# Side-chain swaps in a minibinder against a sulfurtransferase

The sulfurtransferase surface covered by this 64-residue minibinder consisted of a strand near the end of the target chain, neighboring strands and several loops. It offered backbone hydrogen bonds and a mix of charged and hydrophobic side chains.

Target sequence: MEFKDRLKAARQHAKLNQVELALRAGITQTSISDLERGKSKASTHVVKIADACGVNAKWLSDEIGPMTGPVRSESSQQSESNVGSTRQPIESFRYPVISWVAVGAWAEAVEPFPPGFSDRYELSDYNSKGPAFWLEVKGDSMTSPVGMSITEGTLILLDTEADAQSGKLVVAKLADSDQATFKKLVDDGGRRFLKPLNPAYPIEMCAENCRIVGVVVRALQKL

Starting binder: GDDDDARTITFELVRMDDDGEPRYELLADVRNGDSADNIAYILDAKSEREARRLARRARRALRR

Modelled complex:
């Protein structure tokens, strides 16, 4: 949506004609007309126009945030815009924290887990459509000196129905182990590999004796 | 390195309600070629101002 379209929508929302908007904003009617026709693509008066129309100035100027409603503190948020808004809490979901043995058994057994199989739950912003579990990372096979590093004690959220693609972090079950393992999935030459992020650990092939249990969609770390 | 230059990291600070207590998370979206990962960080803060300060620090640390 272009600025001219947002301006016209804002004026119509306020039920103002161009002359009335100009009077309230303290500018000429010709200036409003030029903006609505696209002759001018920006205005130094956008705050005055937004105030006159009862709309949010950031929405009018940049299509950022809602057209109307609660206004965030603009100067602080603009300066540090790599971070999203925290004025409105987002929806959150709880998932059980389970053991590596339990998720390994889950992969080999018929669902569901019995009621009360975990006494610890943790929040996430992630809305899973399928079964999802938190796992606590043990050891340092996913601790990396460069790039992404997932240290011991980190909680990882496993989505058992997410699409496992090359480059994703996954939990897999190898038939010769009683526990699931946490690795990076790598497709190369039509074959699947489980790659530790720590280069001191070996890569393992994920062939017919390997089941991808799910994709790691979140890593919860204290900073 | 050229590998570091290819990596794109974007951040979003969000708030959730944890039984009446605010919980702030920094959501990191790390792109490395054709893949993207989201990493949620718990910020030990009780106010939005403190959470924003911690988020700036985390942003610098994660970009290294």
């Amino acid at each position: 949506m272009e600025f001219k379209d947002r301006l016209k929508a804002a004026r119509q929302h306020a039920k103002l004609n161009q002359v009335e908007l100009a009077l309230r904003a303290g500018i000429t009617q010709t200036s409003i007309s030029d903006l609505e026709r696209g002759k001018s693509k920006a205005s130094t008066h956008v705050v005055k126009i937004a105030d006159a129309c009862g709309v949010n100035a950031k929405w009018l100027s940049d299509e950022i945030g809602p057209m109307t409603g609660p206004v965030r503190s603009e100067s602080s948020q603009q300066s540090e815009s790599n971070v999203g808004s925290t004025r409105q809490p987002i929806e959150s979901f709880r998932y059980p924290v389970i053991s590596w043995v339990a998720v390994g058994a889950w992969a080999e057994a018929v669902e569901p887990f019995p009621p009360g199989f975990s006494d610890r739950y943790e929040l996430s912003d992630y809305n899973s459509k399928g079964p999802a579990f938190w796992l606590e990372v043990k050891g340092d096979s996913m601790t990396s000196p460069v790039g992404m590093s997932i240290t011991e004690g980190t909680l990882i959220l496993l989505d058992t129905e997410a699409d496992a693609q090359s480059g994703k972090l996954v939990v897999a079950k190898l038939a010769d182990s009683d526990q699931a393992t946490f690795k990076k999935l790598v497709d190369d030459g039509g074959r699947r590999f489980l790659k530790p992020l720590n280069p001191a650990y070996p890569i393992e092939m994920c062939a017919e004796n390997c089941r991808i249990v799910g994709v790691v969609v979140r890593a919860l770390q204290k900073l | 390195g050229d590998d570091d230059d290819a990596r794109t990291i974007t951040f979003e600070l969000v708030r959730m309600d944890d039984d009446g207590e605010p919980r702030y998370e920094l959501l990191a979206d790390v792109r490395n070629g054709d893949s993207a990962d989201n990493i949620a960080y718990i910020l030990d803060a009780k106010s939005e101002r403190e959470a924003r300060r911690l988020a700036r620090r985390a942003r610098r640390a994660l970009r290294r």

All structures and binding effects here were predictions, and experiments might show something different. Each step made one or more swaps in the template, meaning the best design so far.

## Step 1: Leu43→Met

Leu43, in a binder loop, rested against the target's Leu223. The complex bearing Leu43→Met was predicted to be far looser than with the template. No reliable binding pose emerged, so new contacts could not be read. Flexible methionine may have fitted less snugly than branched leucine.

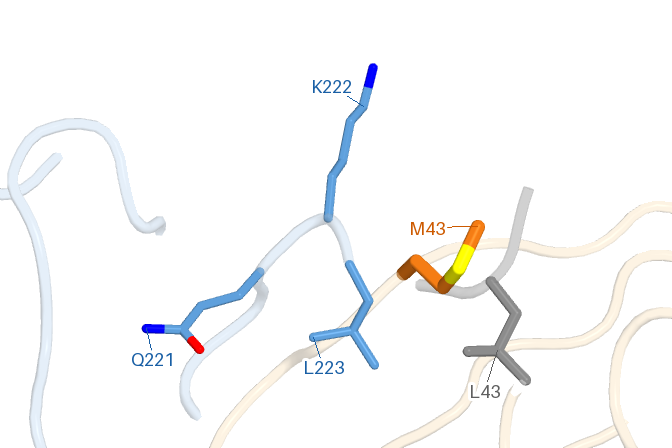
Leu43→Met laid onto the earlier pose near target Gln221, Lys222 and Leu223, with the old side chain gray, the new one orange and target residues blue. Only one of the repeated predictions is pictured each time, with dashes for its possible hydrogen bonds; the discussion ignores those that don't recur across predictions.

## Step 2: Val14→Trp

Val14, on the binder's first strand, touched the target's Ile90. Val14→Trp was evaluated for binding, and the computed call was strongly unfavorable. The variant could not be placed with confidence, perhaps because the large indole ring lacked room.

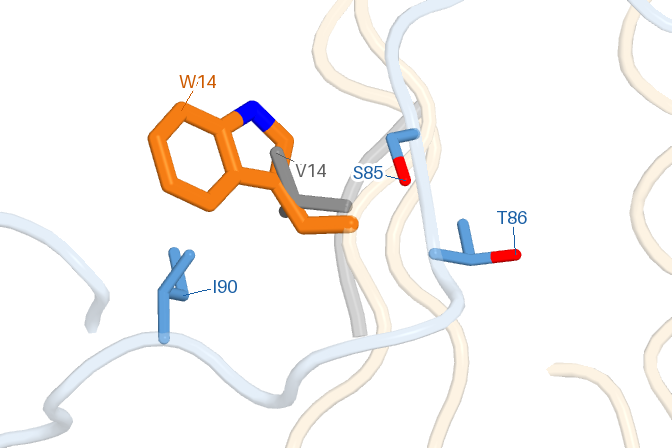
Val14→Trp on the earlier pose, with target Ser85, Thr86 and Ile90.

## Step 3: Leu27→Gln

Leu27, on the binder's second strand, lay against the target's Asp125. Calculations indicated that Leu27→Gln favored complex formation, and the variant became the template. Gln27 hydrogen-bonded to target Arg87 and Asp125. An amide can both donate and accept hydrogen bonds, which probably suited these charged neighbors better than a hydrocarbon did.

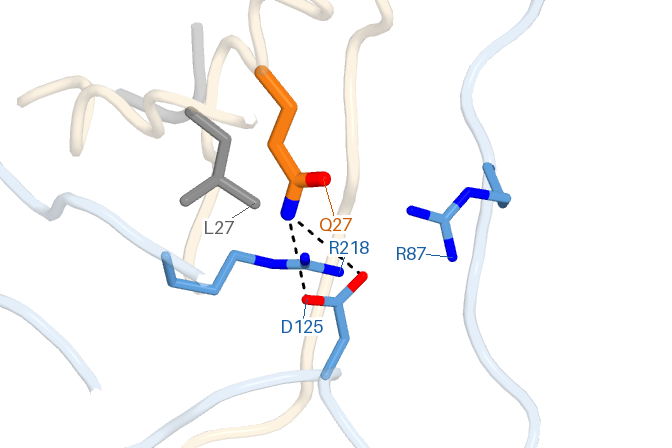
Leu27→Gln with target Arg87, Asp125 and Arg218.

## Step 4: Asn32→Asp/Arg63→Ala

Neither Asn32, on the binder's second strand, nor Arg63, on its helix, held a steady target contact. The modelled complex with both swaps was much looser than with the template.

The new residues made no lasting contact either, but the pose shifted. Binder Gln27 lost its hydrogen bond to target Asp125, while binder Leu13 and Glu48 stopped packing against target Thr86. This step alone could not divide the blame between the swaps.

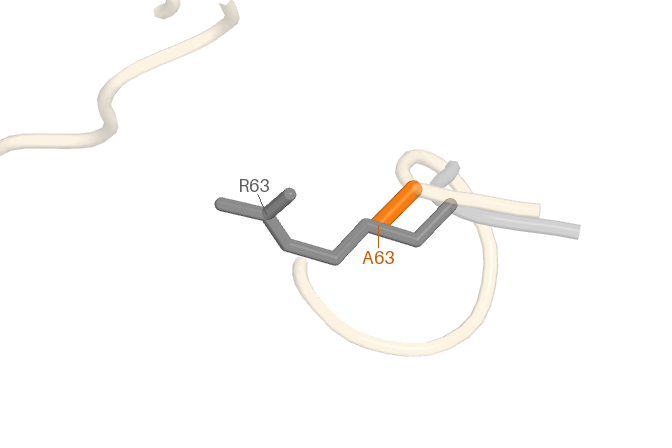
Arg63→Ala, with the old binder laid onto the new pose.

## Step 5: Arg63→Ala

Here the binder's Arg63, which had no steady partner on the target, was changed alone. The predicted effect on binding was strongly unfavorable, and no dependable pose emerged. This swap was thus enough to damage the template without Asn32→Asp, though the contacts did not explain why.

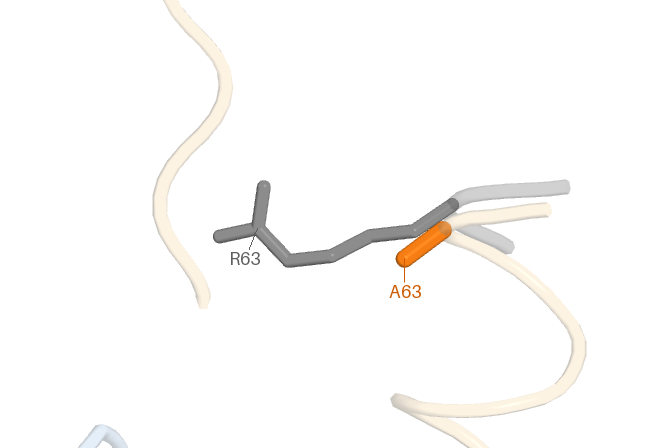
Arg63→Ala laid onto the earlier pose.

## Step 6: Arg59→Lys

Arg59, on the binder's helix, leaned on the target's Val83. Calculations indicated that Arg59→Lys heavily disfavored complex formation. The binder's placement became uncertain, leaving the cause unclear, but keeping the positive charge was evidently not enough.

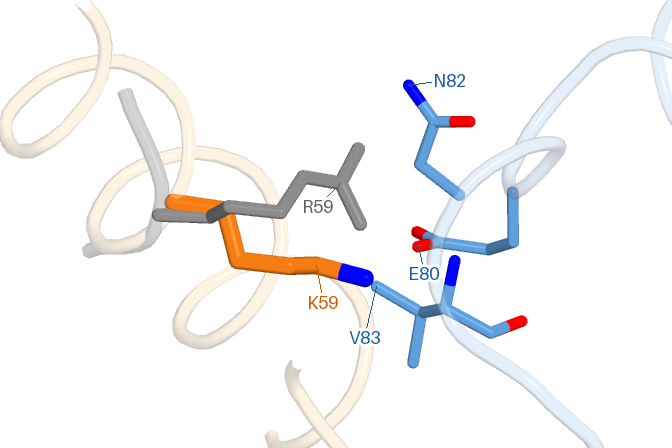
Arg59→Lys on the earlier pose, with target Glu80, Asn82 and Val83.

## Step 7: Phe11→Val/Asn38→Pro

Phe11, on the binder's first strand, grazed target Asn82 and Val83. Asn38, on its third strand, touched target Arg218 and shared a backbone hydrogen bond with target Ala219. With both swaps, the complex was expected to be far looser than with the template.

No convincing pose was found. Proline lacks a backbone amide hydrogen and could have disrupted strand pairing, although its effect was not separated from the valine's.

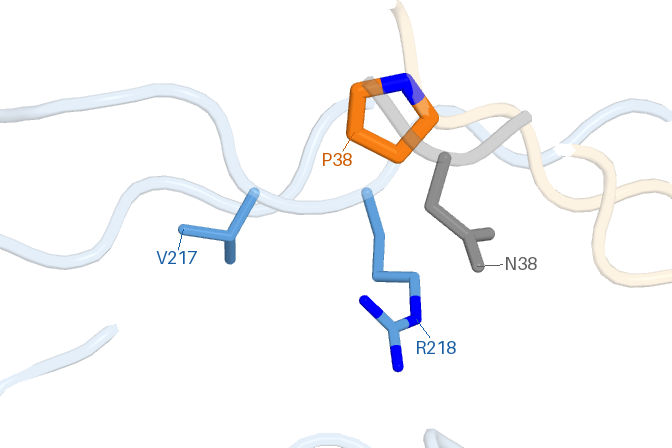
Asn38→Pro on the earlier pose, with target Val217 and Arg218.

## Step 8: Phe11→Leu/Glu25→Tyr

Binder Phe11 only brushed target Asn82 and Val83, while Glu25, on the binder's second strand, sat near the like-charged target Asp125. The computed call on this pair was unfavorable.

The binder adopted a different pose, with its Leu11 against target Leu23. Its Tyr25 packed against target Ile90 and Asp125 and hydrogen-bonded to the latter. Any relief of charge repulsion apparently failed to offset the other changes.

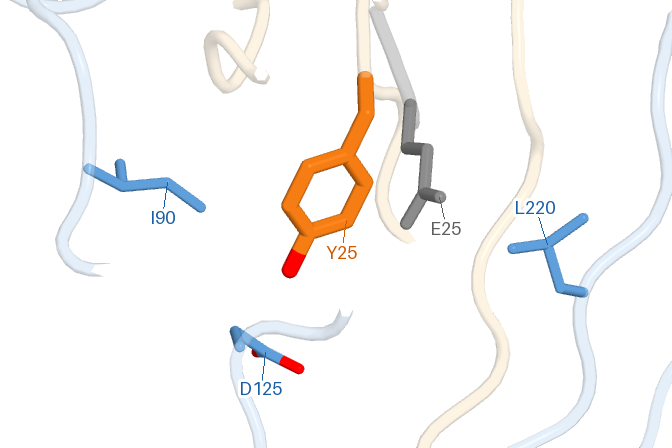
Glu25→Tyr with target Ile90, Asp125 and Leu220.

## Step 9: Arg59→Ala/Arg63→Ala

On the binder's helix, Arg59 contacted target Val83 and Arg63 had no steady target partner. Calculations indicated that replacing both with alanine favored complex formation, and both swaps joined Gln27 in the template.

Ala59 skimmed target Asn82 and Val83, and Ala63 made no lasting contact. The gains came elsewhere as the pose shifted: binder Phe11 formed a backbone hydrogen bond with target Gly84, and binder Leu26 and Ser35 met target Val83 and Gly167, respectively. A short side chain at position 59 may have allowed a settling that arginine and lysine did not. Arg59→Ala was never tried alone, however, so the credit belonged to the pair.

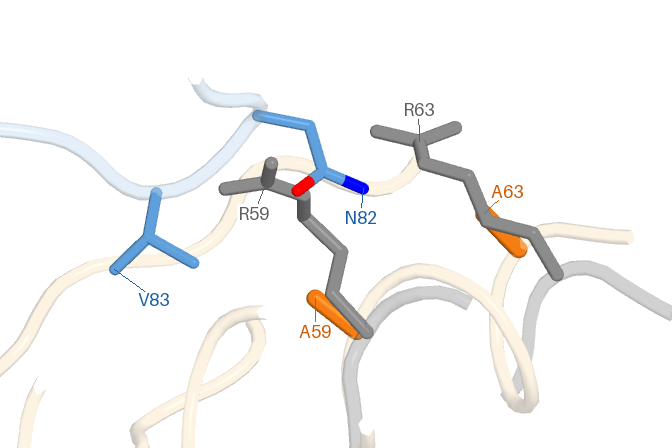
Arg59→Ala/Arg63→Ala near target Asn82 and Val83, with the old binder laid onto the new pose.

## Step 10: Glu48→Asn

Glu48, on the binder's helix, packed against the target's Thr86 and hydrogen-bonded to it. The complex bearing Glu48→Asn was predicted to be much looser than with the template. There was no trustworthy pose to inspect, but the shorter, neutral asparagine may have been unable to keep that bond.

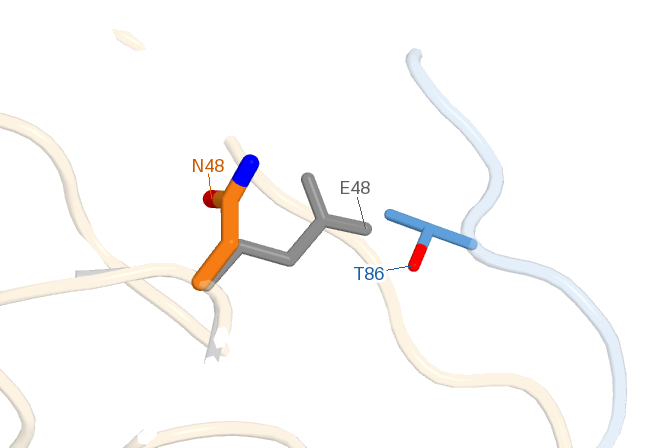
Glu48→Asn on the earlier pose, with target Thr86.

## Step 11: Val14→Trp

In the current template, the binder's first-strand Val14 sat against target Arg87 and Pro89. Tryptophan was evaluated in this setting, and the predicted effect was strongly unfavorable. Again the binder could not be placed reliably. The same result in two templates suggested little tolerance for so much bulk here.

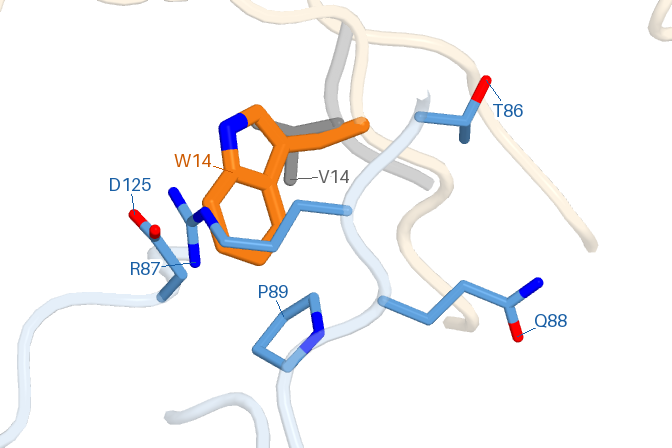
Val14→Trp on the earlier pose, with target Thr86, Arg87, Gln88, Pro89 and Asp125.

## Step 12: Asp37→Leu

Asp37, on the binder's third strand, touched target Met148 and Leu169. Calculations indicated that Asp37→Leu favored binding, and it was carried into the template.

Leu37 nestled against target Met148, Val216, Val217 and Arg218. This largely hydrophobic patch probably suited leucine better than a carboxylate, which is costly to withdraw from water. Binder Val30, Asn32 and Asp34 also gained contacts with target Met148, Gly147 and Gly167, respectively, while binder Ser35 and Ile39 lost their packing against target Gly167 and Met148.

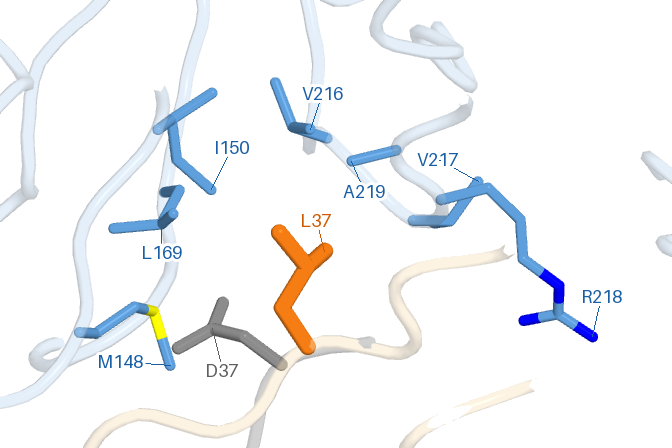
Asp37→Leu with target residues including Met148, Leu169, Val216, Val217 and Arg218.

## Step 13: Asp3→Phe

Asp3, in the binder's opening loop, had no stable target contact. The modelled complex with Asp3→Phe was about as tight as with the template, which was kept. Phenylalanine found no steady partner either, a likely reason why so large a chemical change mattered so little.

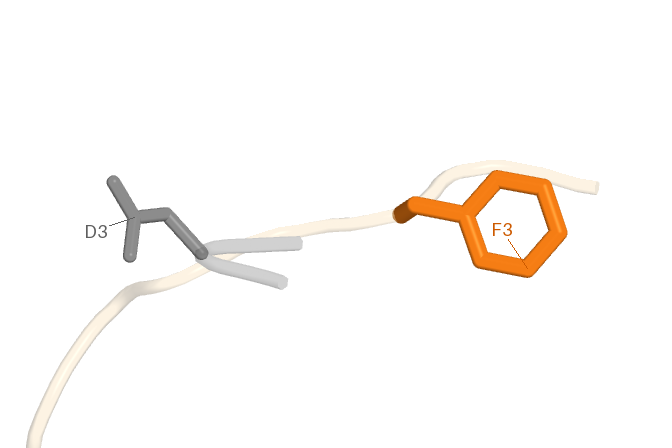
Asp3→Phe, with the old binder laid onto the new pose.

## Step 14: Arg15→Gln

Arg15, on the binder's first strand, made a backbone hydrogen bond with target Arg87 and also hydrogen-bonded to target Gln88. The computed call on Arg15→Gln was neutral, and the template stayed unchanged.

Glutamine kept the backbone bond but lost the other, while binder Met16 gained contact with target Ser124. The backbone may have mattered more than the side chain here.

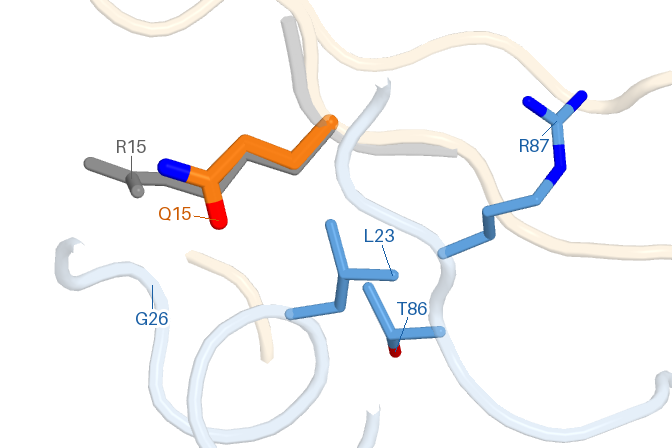
Arg15→Gln near target Leu23, Gly26, Thr86 and Arg87, with the old binder laid onto the new pose.

## Step 15: Ile39→Asp/Ala40→Met

On the binder's third strand, Ile39 touched target Ala219, and Ala40 paired through its backbone with target Ala219 and Gln221. Calculations indicated that the two swaps strongly disfavored complex formation.

In a different pose, binder Asp39 formed a salt bridge with target Arg24 and touched target Pro89. Binder Met40 made a backbone hydrogen bond with target Ile90 and packed against the target's Ile90, Ser92, Leu123 and Ser124. These contacts probably could not replace the original strand pairing, though neither swap was tested alone.

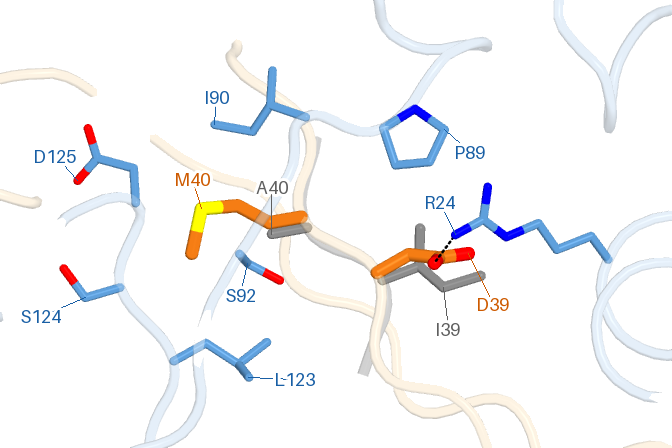
Ile39→Asp/Ala40→Met near target residues including Arg24, Pro89 and Ile90, with the old binder laid onto the new pose.

## The resulting design

The best design was the template from step 12, carrying Leu27→Gln/Asp37→Leu/Arg59→Ala/Arg63→Ala. It was predicted to bind far better than the start, with a confidently modelled interface.

Final binder: GDDDDARTITFELVRMDDDGEPRYELQADVRNGDSALNIAYILDAKSEREARRLARRAARALAR

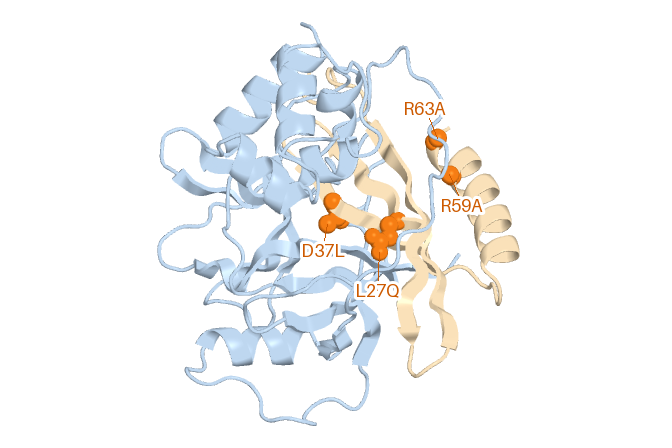
The whole final complex, with the target pale blue, the binder pale orange and side chains that differ from the start as orange spheres.

## What this target wants from a binder

The predictions favored backbone pairing at two sites: binder Asn38, Ala40 and Ile42 along target Ala219, Gln221 and Leu223, and binder Leu13 and Arg15 with target Arg87. Around these, they preferred a polar amide at binder position 27, facing target Arg87 and Asp125, and a hydrophobic leucine at 37, against target Met148 and Val216 through Arg218. Small alanines at binder positions 59 and 63 were favored as a pair.

They also favored keeping the binder's compact Val14, its branched Leu43 against target Leu223, and its hydrogen-bonding Glu48 at target Thr86. Salt bridges from binder Asp18 and Asp19 to target Arg94, and from binder Arg23 to target Glu122, appeared in both the starting and final complexes but went untested.

The binder changes to avoid, by these predictions, included tryptophan at 14, lysine at 59, alanine at 63 while Arg59 remained, and the combinations that put proline at 38 or aspartate and methionine at 39 and 40 in the pairing strand.